Fitting a nanobody to a Pirellulaceae DUF4142 protein

This site on a DUF4142 domain-containing protein from Pirellulaceae mixes charged side chains with aromatic and aliphatic ones across helices and loops. A binder must cover the nonpolar surface while replacing the water it strips from polar groups.

Target sequence: MYAVIALTAFLVSADYDAAIDKLAADPKTASHAHDTLSDAGTEAFPALLGRINDKTVIDNGLFHGATIHKPTIGRVSFEIIQYQIESAWPKGFRDHYALSEQNAAAWLKKHDGLSITQMRIRACADSIDSLSREIETGGITEFRLKNLSFLHDRLGKILDDAKQKQ

Starting nanobody: QVQLVETGGGLVQAGGSLRLSCATSGFTLSNYDAGWYRQAPGKERELVASIDTFGDTKYADSVKGRFTISRDNAKNTISLEMNSLKPDDTAVYYCNIWYGYSGLLQNWGQGTQVTVSS

The two are predicted to dock like this:
Amino acid sequence: MYAVIALTAFLVSADYDAAIDKLAADPKTASHAHDTLSDAGTEAFPALLGRINDKTVIDNGLFHGATIHKPTIGRVSFEIIQYQIESAWPKGFRDHYALSEQNAAAWLKKHDGLSITQMRIRACADSIDSLSREIETGGITEFRLKNLSFLHDRLGKILDDAKQKQ
Amino acid sequence: QVQLVETGGGLVQAGGSLRLSCATSGFTLSNYDAGWYRQAPGKERELVASIDTFGDTKYADSVKGRFTISRDNAKNTISLEMNSLKPDDTAVYYCNIWYGYSGLLQNWGQGTQVTVSS
């Protein structure tokens, strides 16, 4: 029983590491690998965290269009984690993300055991607090109020999604 | 295999409405940001509406208040409701998906032609 469980856990971890390598393969393989890692939810996070510093440039044509630069495996690995927790933010909002490449390991360790929904709530609350502090020091502006309203609406959507899954 | 198929275009008089639909397959739509782009003759393709994985939307200034993007992840569909159409909205409309600043899946479909007459 234990040996089978341990072997299964090893094979699952090796599958995610192999999928991360495939992000730099041909476009069809890379697209499938990206989708597999995204579908895995928090189960893939340990493997993805282990690769955040991977500087291998992805130059397979898949990651183009709206971006003007070629990402690394590390950057994509981080974004797979970040987008499941806090998604994209409006332009100019980046200073209030809960997660960064630099803090991701510590942030996930601090919130170990939380569900993805609990992490989404926590991250949104962290962003609201960060923006509120910017307002306290830098004052009220139309831009800051618009972003705070966006975060309020975002939290409402997270809560609505959580209610539907119960 | 990733596919994005646009439908719902047509000829409409100024002030009219159209609803575009994007049927997606070969991936889990709920994992990705989505958007509608348009390209008028002789111009570059531009993003007119986007919707992220949380359902938050953004619009180009030229269409704000008139266009509404939505997604139905269960039906693998991205929609664009276009109201109060103007001749300047005439273009081929395309949907696409992406993932953050790294970009993703830039397989352009055939698009759907929208023509708004005076």
């Amino acid at each position: 029983m234990y040996a089978v469980i341990a072997l299964t856990a090893f094979l699952v971890s090796a599958d995610y590491d192999a999928a991360i390598d495939k992000l730099a393969a041909d476009p069809k393989t890379a697209s499938h690998a990206h989708d597999t890692l995204s579908d895995a939810g928090t189960e893939a996070f340990p493997a993805l965290l282990g690769r955040i510093n991977d500087k291998t440039v992805i130059d397979n044509g898949l990651f183009h269009g709206a971006t003007i630069h070629k990402p690394t495996i590390g950057r994509v690995s981080f974004e797979i984690i970040q987008y499941q927790i806090e998604s994209a933010w409006p332009k100019g909002f980046r200073d209030h993300y809960a997660l960064s490449e630099q803090n991701a390991a510590a942030w996930l360790k601090k919130h170990d055991g939380l569900s993805i929904t609990q992490m989404r709530i926590r991250a949104c609350a962290d962003s609201i607090d960060s923006l509120s502090r910017e307002i306290e020091t830098g004052g009220i502006t139309e831009f800051r109020l618009k972003n705070l309203s966006f975060l309020h609406d975002r939290l409402g959507k997270i809560l609505d999604d959580a209610k539907q899954k119960q | 295999q990733v596919q994005l198929v646009e439908t719902g275009g047509g000829l409409v008089q100024a002030g009219g409405s159209l609803r575009l639909s994007c049927a997606t397959s070969g991936f889990t739509l709920s994992n990705y940001d989505a958007g509608w782009y348009r390209q008028a003759p002789g111009k570059e393709r531009e993003l007119v509406a986007s919707i992220d994985t949380f359902g938050d939307t953004k619009y180009a200034d030229s269409v704000k208040g008139r266009f509404t993007i939505s997604r139905d992840n269960a039906k693998n569909t991205i929609s664009l409701e276009m109201n109060s159409l103007k001749p300047d909205d005439t273009a081929v409309y395309y949907c696409n998906i992406w993932y953050g600043y790294s970009g993703l899946l830039q397989n352009w479909g055939q698009g759907t032609q929208v023509t708004v007459s005076s």

Structures and outcomes are computed rather than measured, reflecting how a structure prediction model rates each variant's interface. Numbering is sequential along each chain, and residues belong to the nanobody unless marked as the target's.

Initially, CDR1 faces target H34, D35 and D39, CDR2 meets the region around target S87 and R154, and CDR3 reaches target L62, E79, Y83 and Y97. Each step is built on and compared with the reference, the best design so far.

1. F27Y+Y32R+K58F+G100P scores far below the starting design. Y32 lies against target H34 and hydrogen-bonds to target H34 and D35, while the other positions make only glancing contact. Arginine gives up the ring and proline constrains CDR3; either may matter, but the variant cannot be placed reliably.

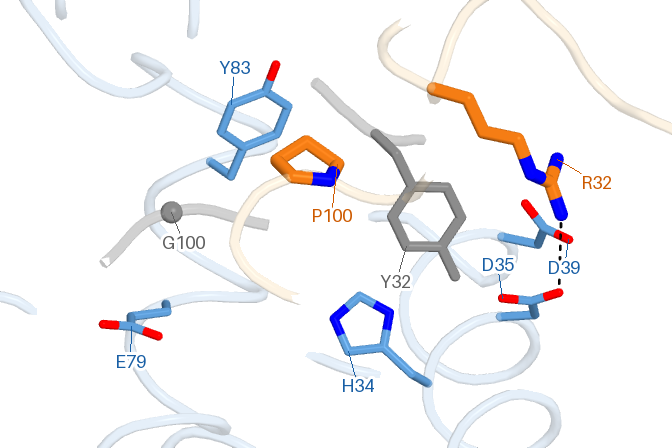
Y32R and G100P near target H34, D35, E79 and Y83, with old side chains gray, new ones orange and target residues blue. Here and below, any dashes link polar atoms that lie close in one sampled model; a bond that most other predictions lack is treated as absent in the text.

2. T28K+F54E+K58G+Y99N is predicted to weaken binding greatly. In the reference, F54 nestles among target E86, S87, R120, R154 and I158, and Y99 rests against target H34, I80 and Y83. No dependable pose emerges, but losing both rings plausibly costs more than glutamate could gain from nearby arginines.

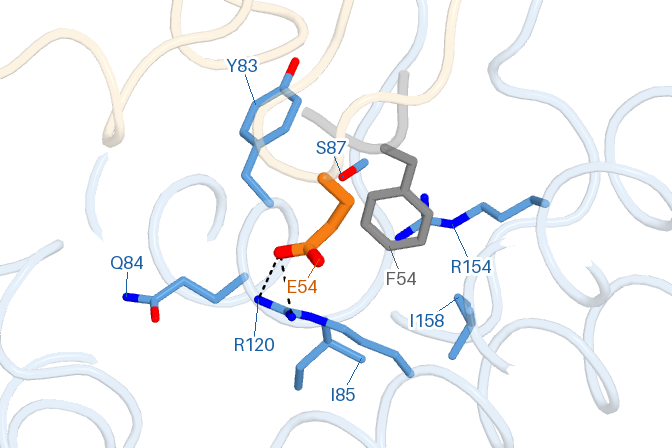
F54E beside target S87, R120, R154 and I158.

3. F54L+Y101V+S102K+L105W is a much poorer predicted binder. Besides shrinking F54, it removes the hydroxyls of Y101 and S102, residues that hydrogen-bond to target Y97 and E79 respectively. Lysine could in principle pair with that glutamate, but the modelled arrangement is too uncertain to tell.

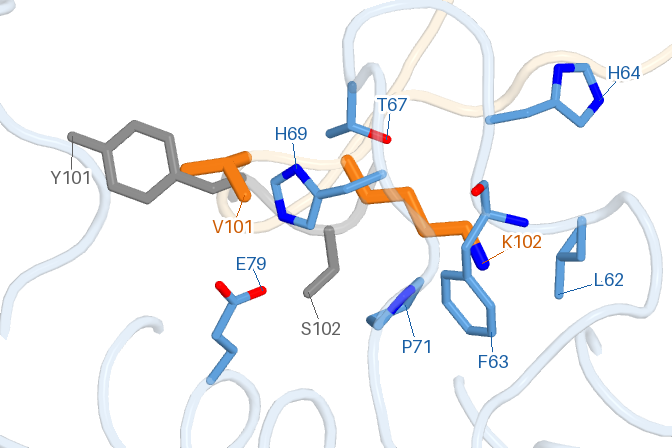
S102K and Y101V overlaid on the reference pose, near target H64, P71 and E79.

4. N31S+Y32D+Y99F+G100I is predicted to bind far worse, with no trustworthy placement. N31 normally hydrogen-bonds to target D35 and D39; serine may fall short, and aspartate at 32 may be repelled by those acids. Y99F also deletes the hydroxyl that bonds to the backbone of target I80.

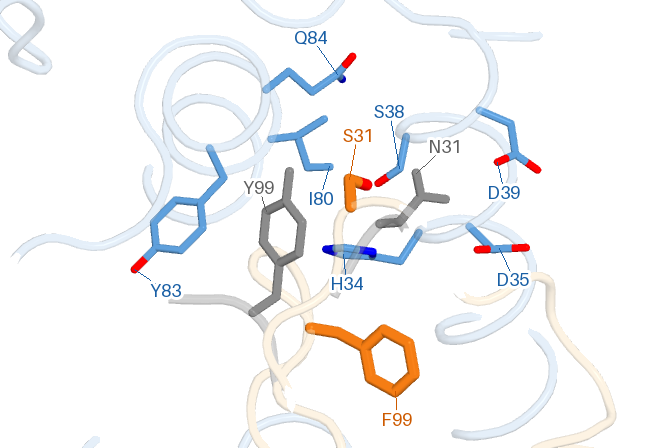
N31S and Y99F overlaid on the reference pose, near target D35, D39, I80 and Y83.

5. G55V+Y99R+S102E scores far below the reference. Valine may restrict the backbone through which G55 bonds to target K157, arginine brings charge into the largely nonpolar seat of Y99, and glutamate replaces a partner of acidic target E79. These remain inferences, since the variant's position is unresolved.

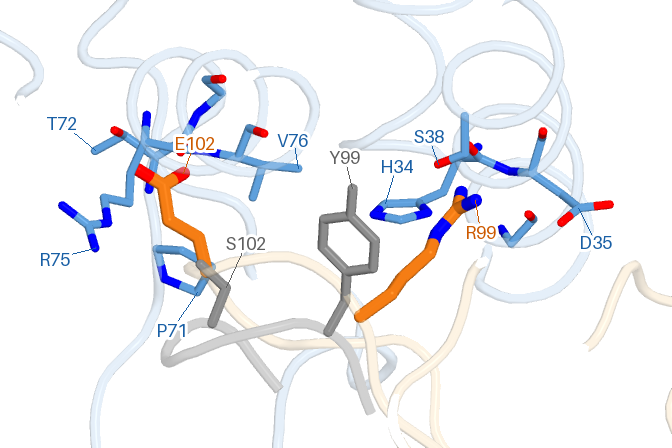
S102E and Y99R overlaid on the reference pose, near target H34, D35, P71 and R75.

6. K58D+S102D+L105F+Q106L is predicted to weaken binding. K58 and Q106 only graze the target, and L105 bonds to target L62 through backbone atoms that phenylalanine also has. Suspicion therefore falls on placing aspartate near target E79, although no reliable structure confirms repulsion.

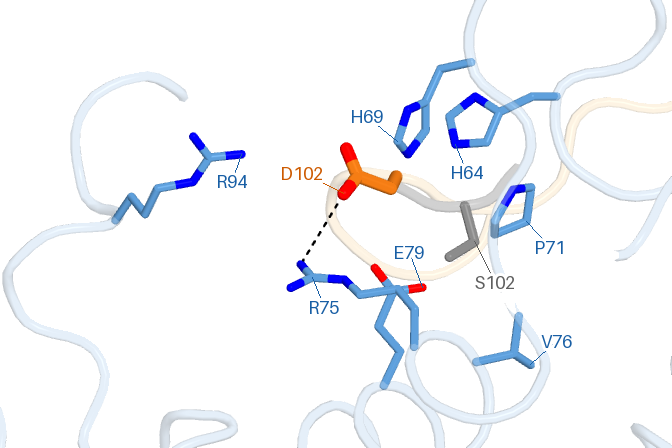
S102D among target P71, R75, V76 and E79.

7. K58T+Y99W+S102D+Q106S is a poorer predicted binder, again without a settled pose. Aspartate at 102 recurs, and tryptophan keeps position 99 aromatic but is bulkier and lacks the hydroxyl that reaches target I80. Their effects cannot be separated from those of the peripheral changes.

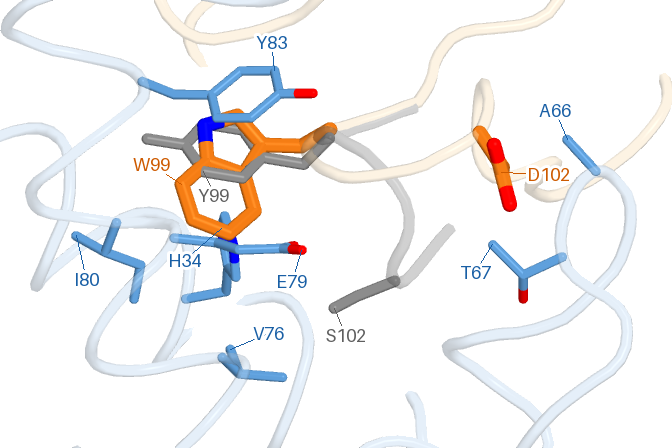
S102D and Y99W overlaid on the reference pose, near target H34, E79, I80 and Y83.

8. T28N+K58F+Y99T scores below the reference. N28 preserves the hydrogen bonds to target D35 and D39, and F58 settles against target P90. T99, however, keeps only target H34, losing target I80 and Y83, while Y101 loses its bond to target Y97. Threonine seems too short to span the surface that tyrosine covers.

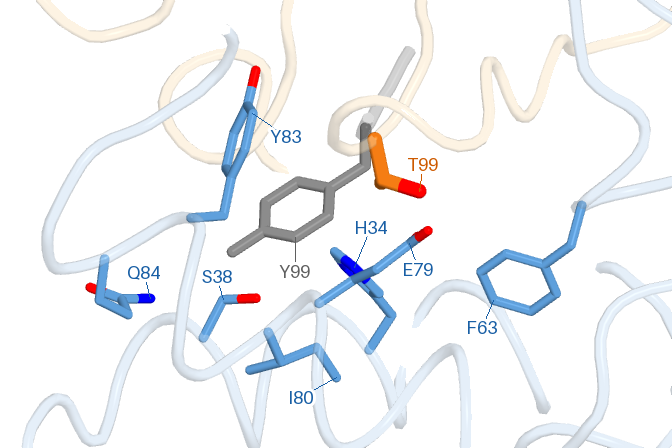
Y99T beside target H34, I80 and Y83.

9. F54Y+Y101F+L104Q+L105A is predicted to bind much worse. An added hydroxyl may fit badly in the close surroundings of F54, and glutamine puts a polar group where L104 leans on target H34 and L62. The variant's own contacts cannot be assigned with confidence.

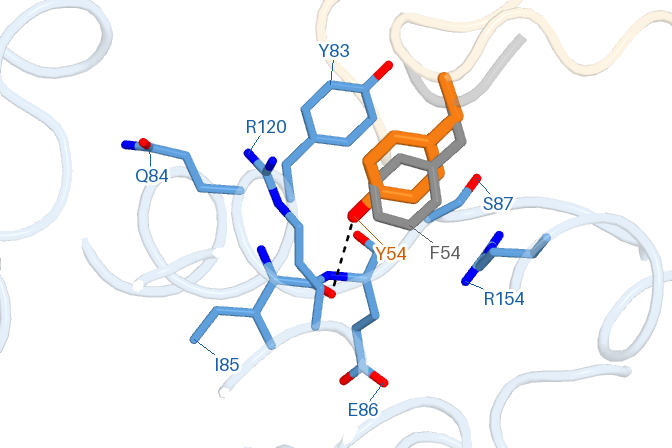
F54Y among target E86, S87, R120 and R154.

10. S102G+G103F+Q106R scores far below the reference and yields no convincing pose. Glycine removes the side chain with which S102 touches target P71 and bonds to target E79. Moving the flexible glycine from 103 to 102 might also reshape CDR3.

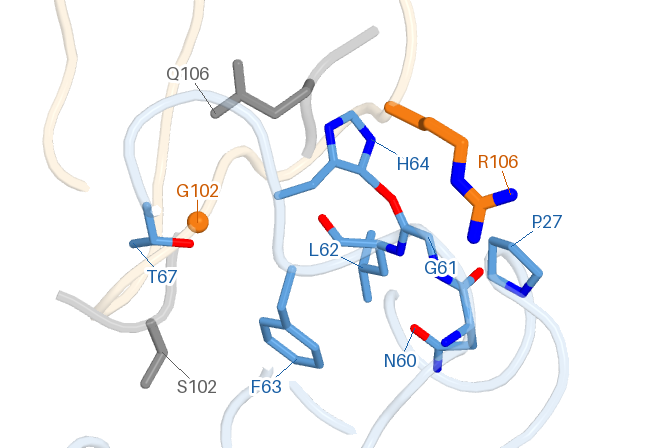
S102G and Q106R overlaid on the reference pose, near target G61, L62, F63 and H64.

11. D33N+D52T+Y101F+G103M is predicted to strengthen binding and becomes the reference. N33 adds hydrogen bonding to the existing contact with target Y83, plausibly helped by an amide that can donate as well as accept. M103 gains a backbone-to-backbone bond with target H64, F101 trades its hydrogen bond to target Y97 for packing, and F54 now also reaches target I85. The gain comes despite T52 giving up the salt bridge to target R154, and G55 and D56 losing their bonds to target K157. No single change can take the credit.

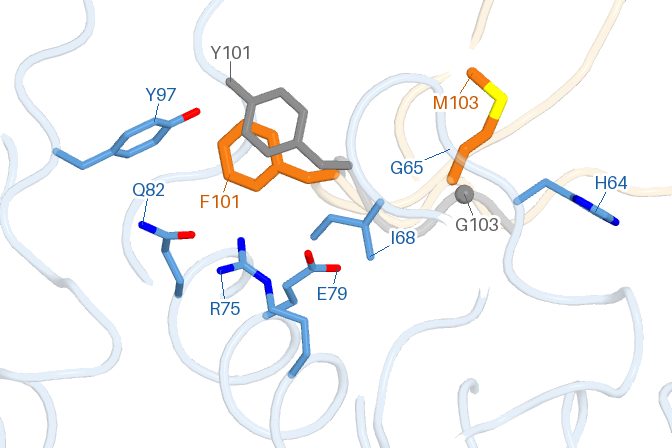
Y101F and G103M near target H64, I68, E79 and Y97.

12. F54L+G55M+G100D+L104Q is a far poorer predicted binder than the new reference. Leucine probably fills less of the space around F54, aspartate at 100 would sit near target E79, and glutamine seems ill suited to replace L104 against target L62 and F63. The resulting geometry is uncertain.

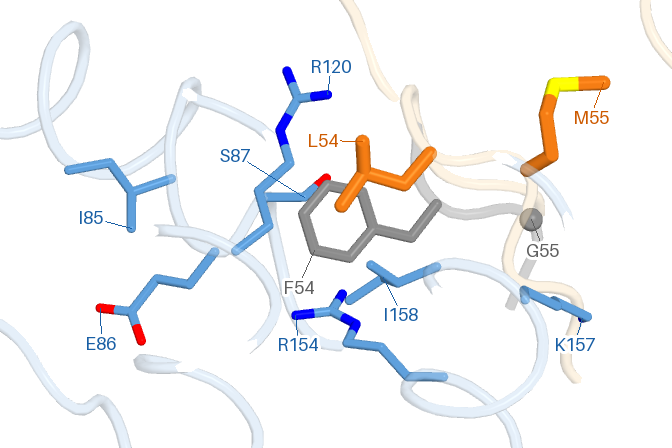
F54L and G55M beside target I85, R154, K157 and I158.

13. N31L+F54L+F101L+L105F is predicted to weaken binding sharply, leaving no reliable pose. A leucine side chain cannot reproduce the hydrogen bonds from N31 to target D35 and D39. Leucines also replace the flat rings lying against target I85 and Y97, suggesting that hydrophobicity alone is not enough.

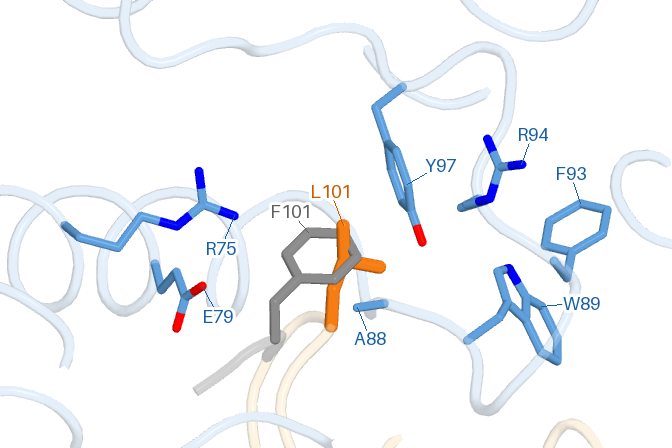
F101L near target E79, F93 and Y97.

14. N31L+Y32Q+L104S scores far below the reference. CDR1 loses both the amide at 31 facing the target's aspartates and the ring against target H34, while serine offers little to target L62 and F63. The complex is poorly defined, but losses in both loops could explain the drop.

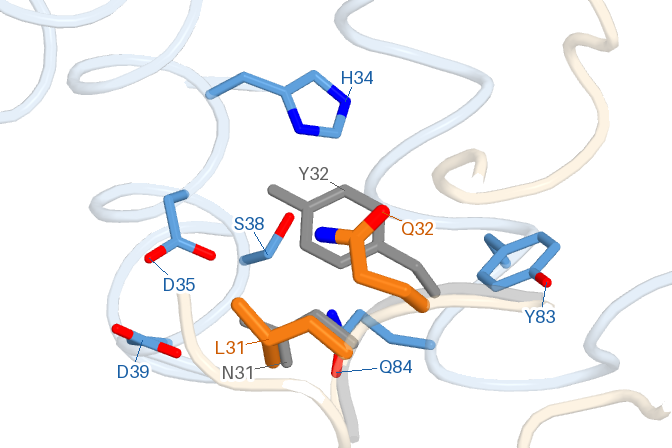
N31L and Y32Q overlaid on the reference pose, near target H34, D35, S38 and D39.

15. N33H+F54M+D56S+L105D is predicted to bind far worse and cannot be positioned confidently. Serine removes the charge behind the salt bridge from D56 to target R154, and flexible methionine replaces the F54 ring. Histidine may also miss the geometry with which N33 bonds to target Y83.

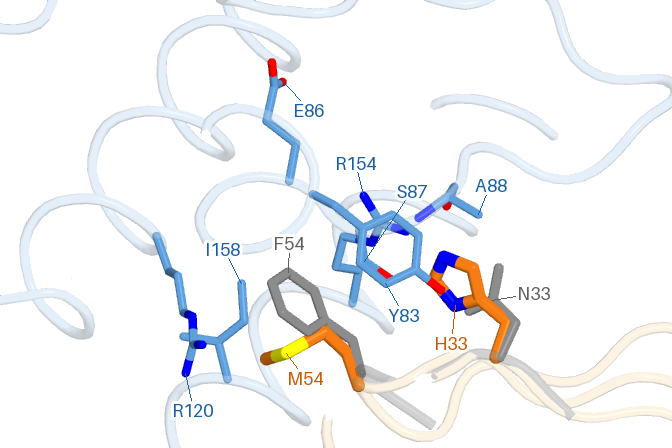
F54M and N33H overlaid on the reference pose, near target Y83, S87, R120 and R154.

16. K58N+F101Y+Q106S scores above the reference and is carried forward. The restored Y101 stays against target Y97, reaches target I68 and hydrogen-bonds to target D95, presumably through its hydroxyl, while its backbone bonds to target E79. N58 keeps the bond to the backbone of target K91 and adds contact with target P90, and S106 bonds to the backbone of target G61. Short polar groups appear to suit these loop edges. CDR1 shifts too: G26 bonds to target S31, the T28 side chain switches from target D39 to D35, and Y32 lets go of target D35.

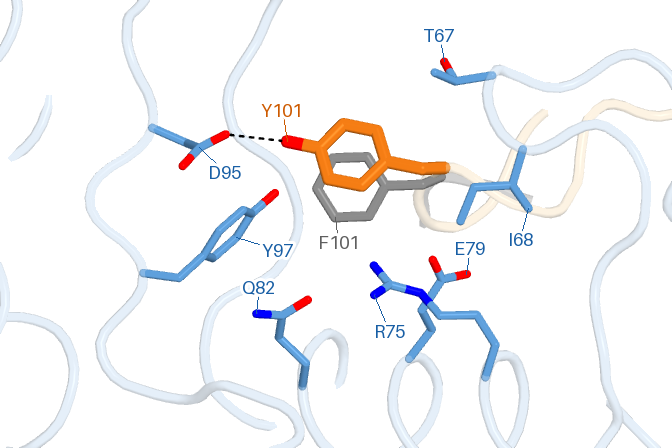
F101Y among target I68, E79, D95 and Y97.

17. T28L+N31D+Y99L+G100P is a much poorer predicted binder, with no dependable placement. Leucine removes the T28 hydroxyl, and aspartate at 31 would confront target D35 and D39. In CDR3, position 99 loses its ring and hydroxyl, and proline may disturb the backbone bond from G100 to target Y83.

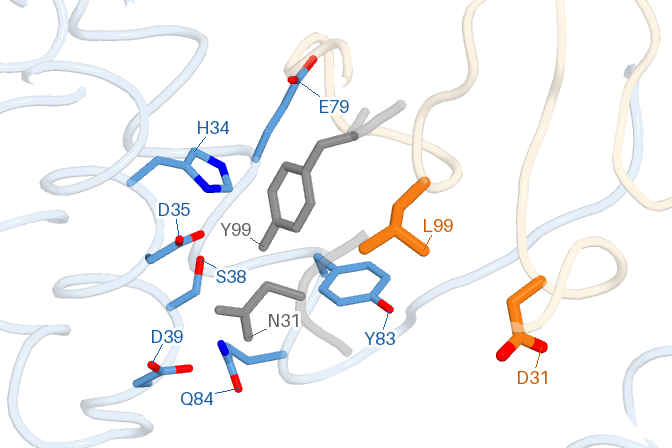
Y99L and N31D near target H34, D35, D39 and Y83.

18. F54Y+D56I+Y101R+L104S scores far below the reference. Isoleucine cannot keep the salt bridge to target R154, arginine replaces the ring touching target I68 and Y97, and tyrosine may crowd position 54. L104 now only brushes the target, so it is a less obvious suspect, but the pose is too doubtful to decide.

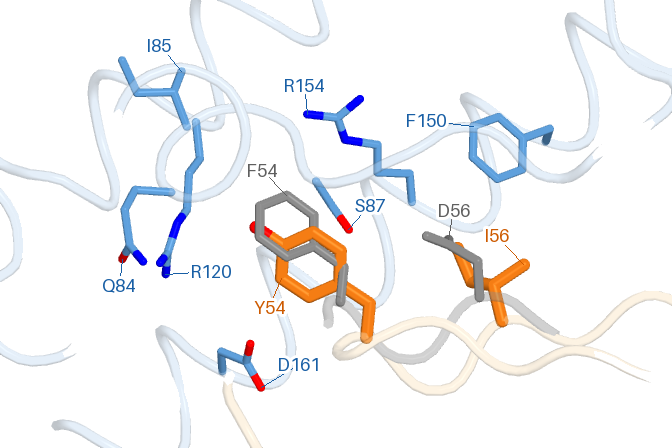
F54Y and D56I beside target I85, R120, F150 and R154.

The best design overall comes from step 16 and carries D33N+D52T+K58N+G103M+Q106S, with position 101 back at tyrosine. It is predicted to bind far better than the start, and its modelled interface is moderately confident.

Final nanobody: QVQLVETGGGLVQAGGSLRLSCATSGFTLSNYNAGWYRQAPGKERELVASITTFGDTNYADSVKGRFTISRDNAKNTISLEMNSLKPDDTAVYYCNIWYGYSMLLSNWGQGTQVTVSS

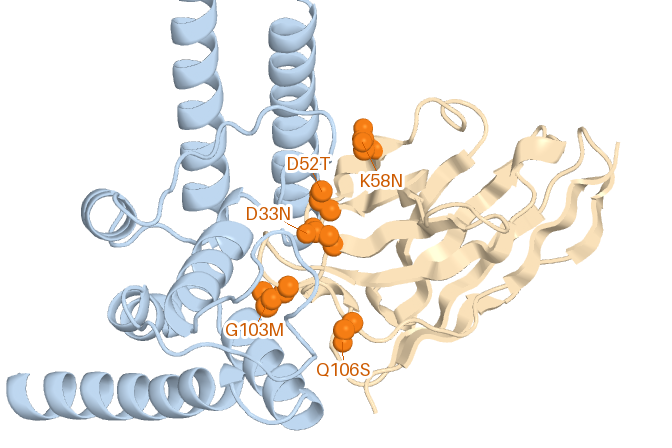
The final complex, with the target pale blue, the binder pale orange and side chains differing from the start as orange spheres.

The predictions favor an interface carried by aromatic side chains: F54 among target I85, R120, R154 and I158, Y99 across target H34, I80 and Y83, and Y32 against target H34. Position 101 accommodates phenylalanine or tyrosine beside target Y97, with tyrosine also bonding to target D95. Around these rings, they favor neutral hydrogen-bond donors facing the target's acids (T28, N31 and S102), an amide at 33 for target Y83, and an acid at 56 for target R154. T52, N58, M103 and S106 accompany the gains, though none is tested alone.

The changes to avoid are replacing F54, Y99 or Y32, putting acids at 31, 100 or 102, placing proline or bulk at 100, and making L104 polar. Because every step combines changes, these are patterns among the poorer predicted binders, and the cost of each individual change remains unknown.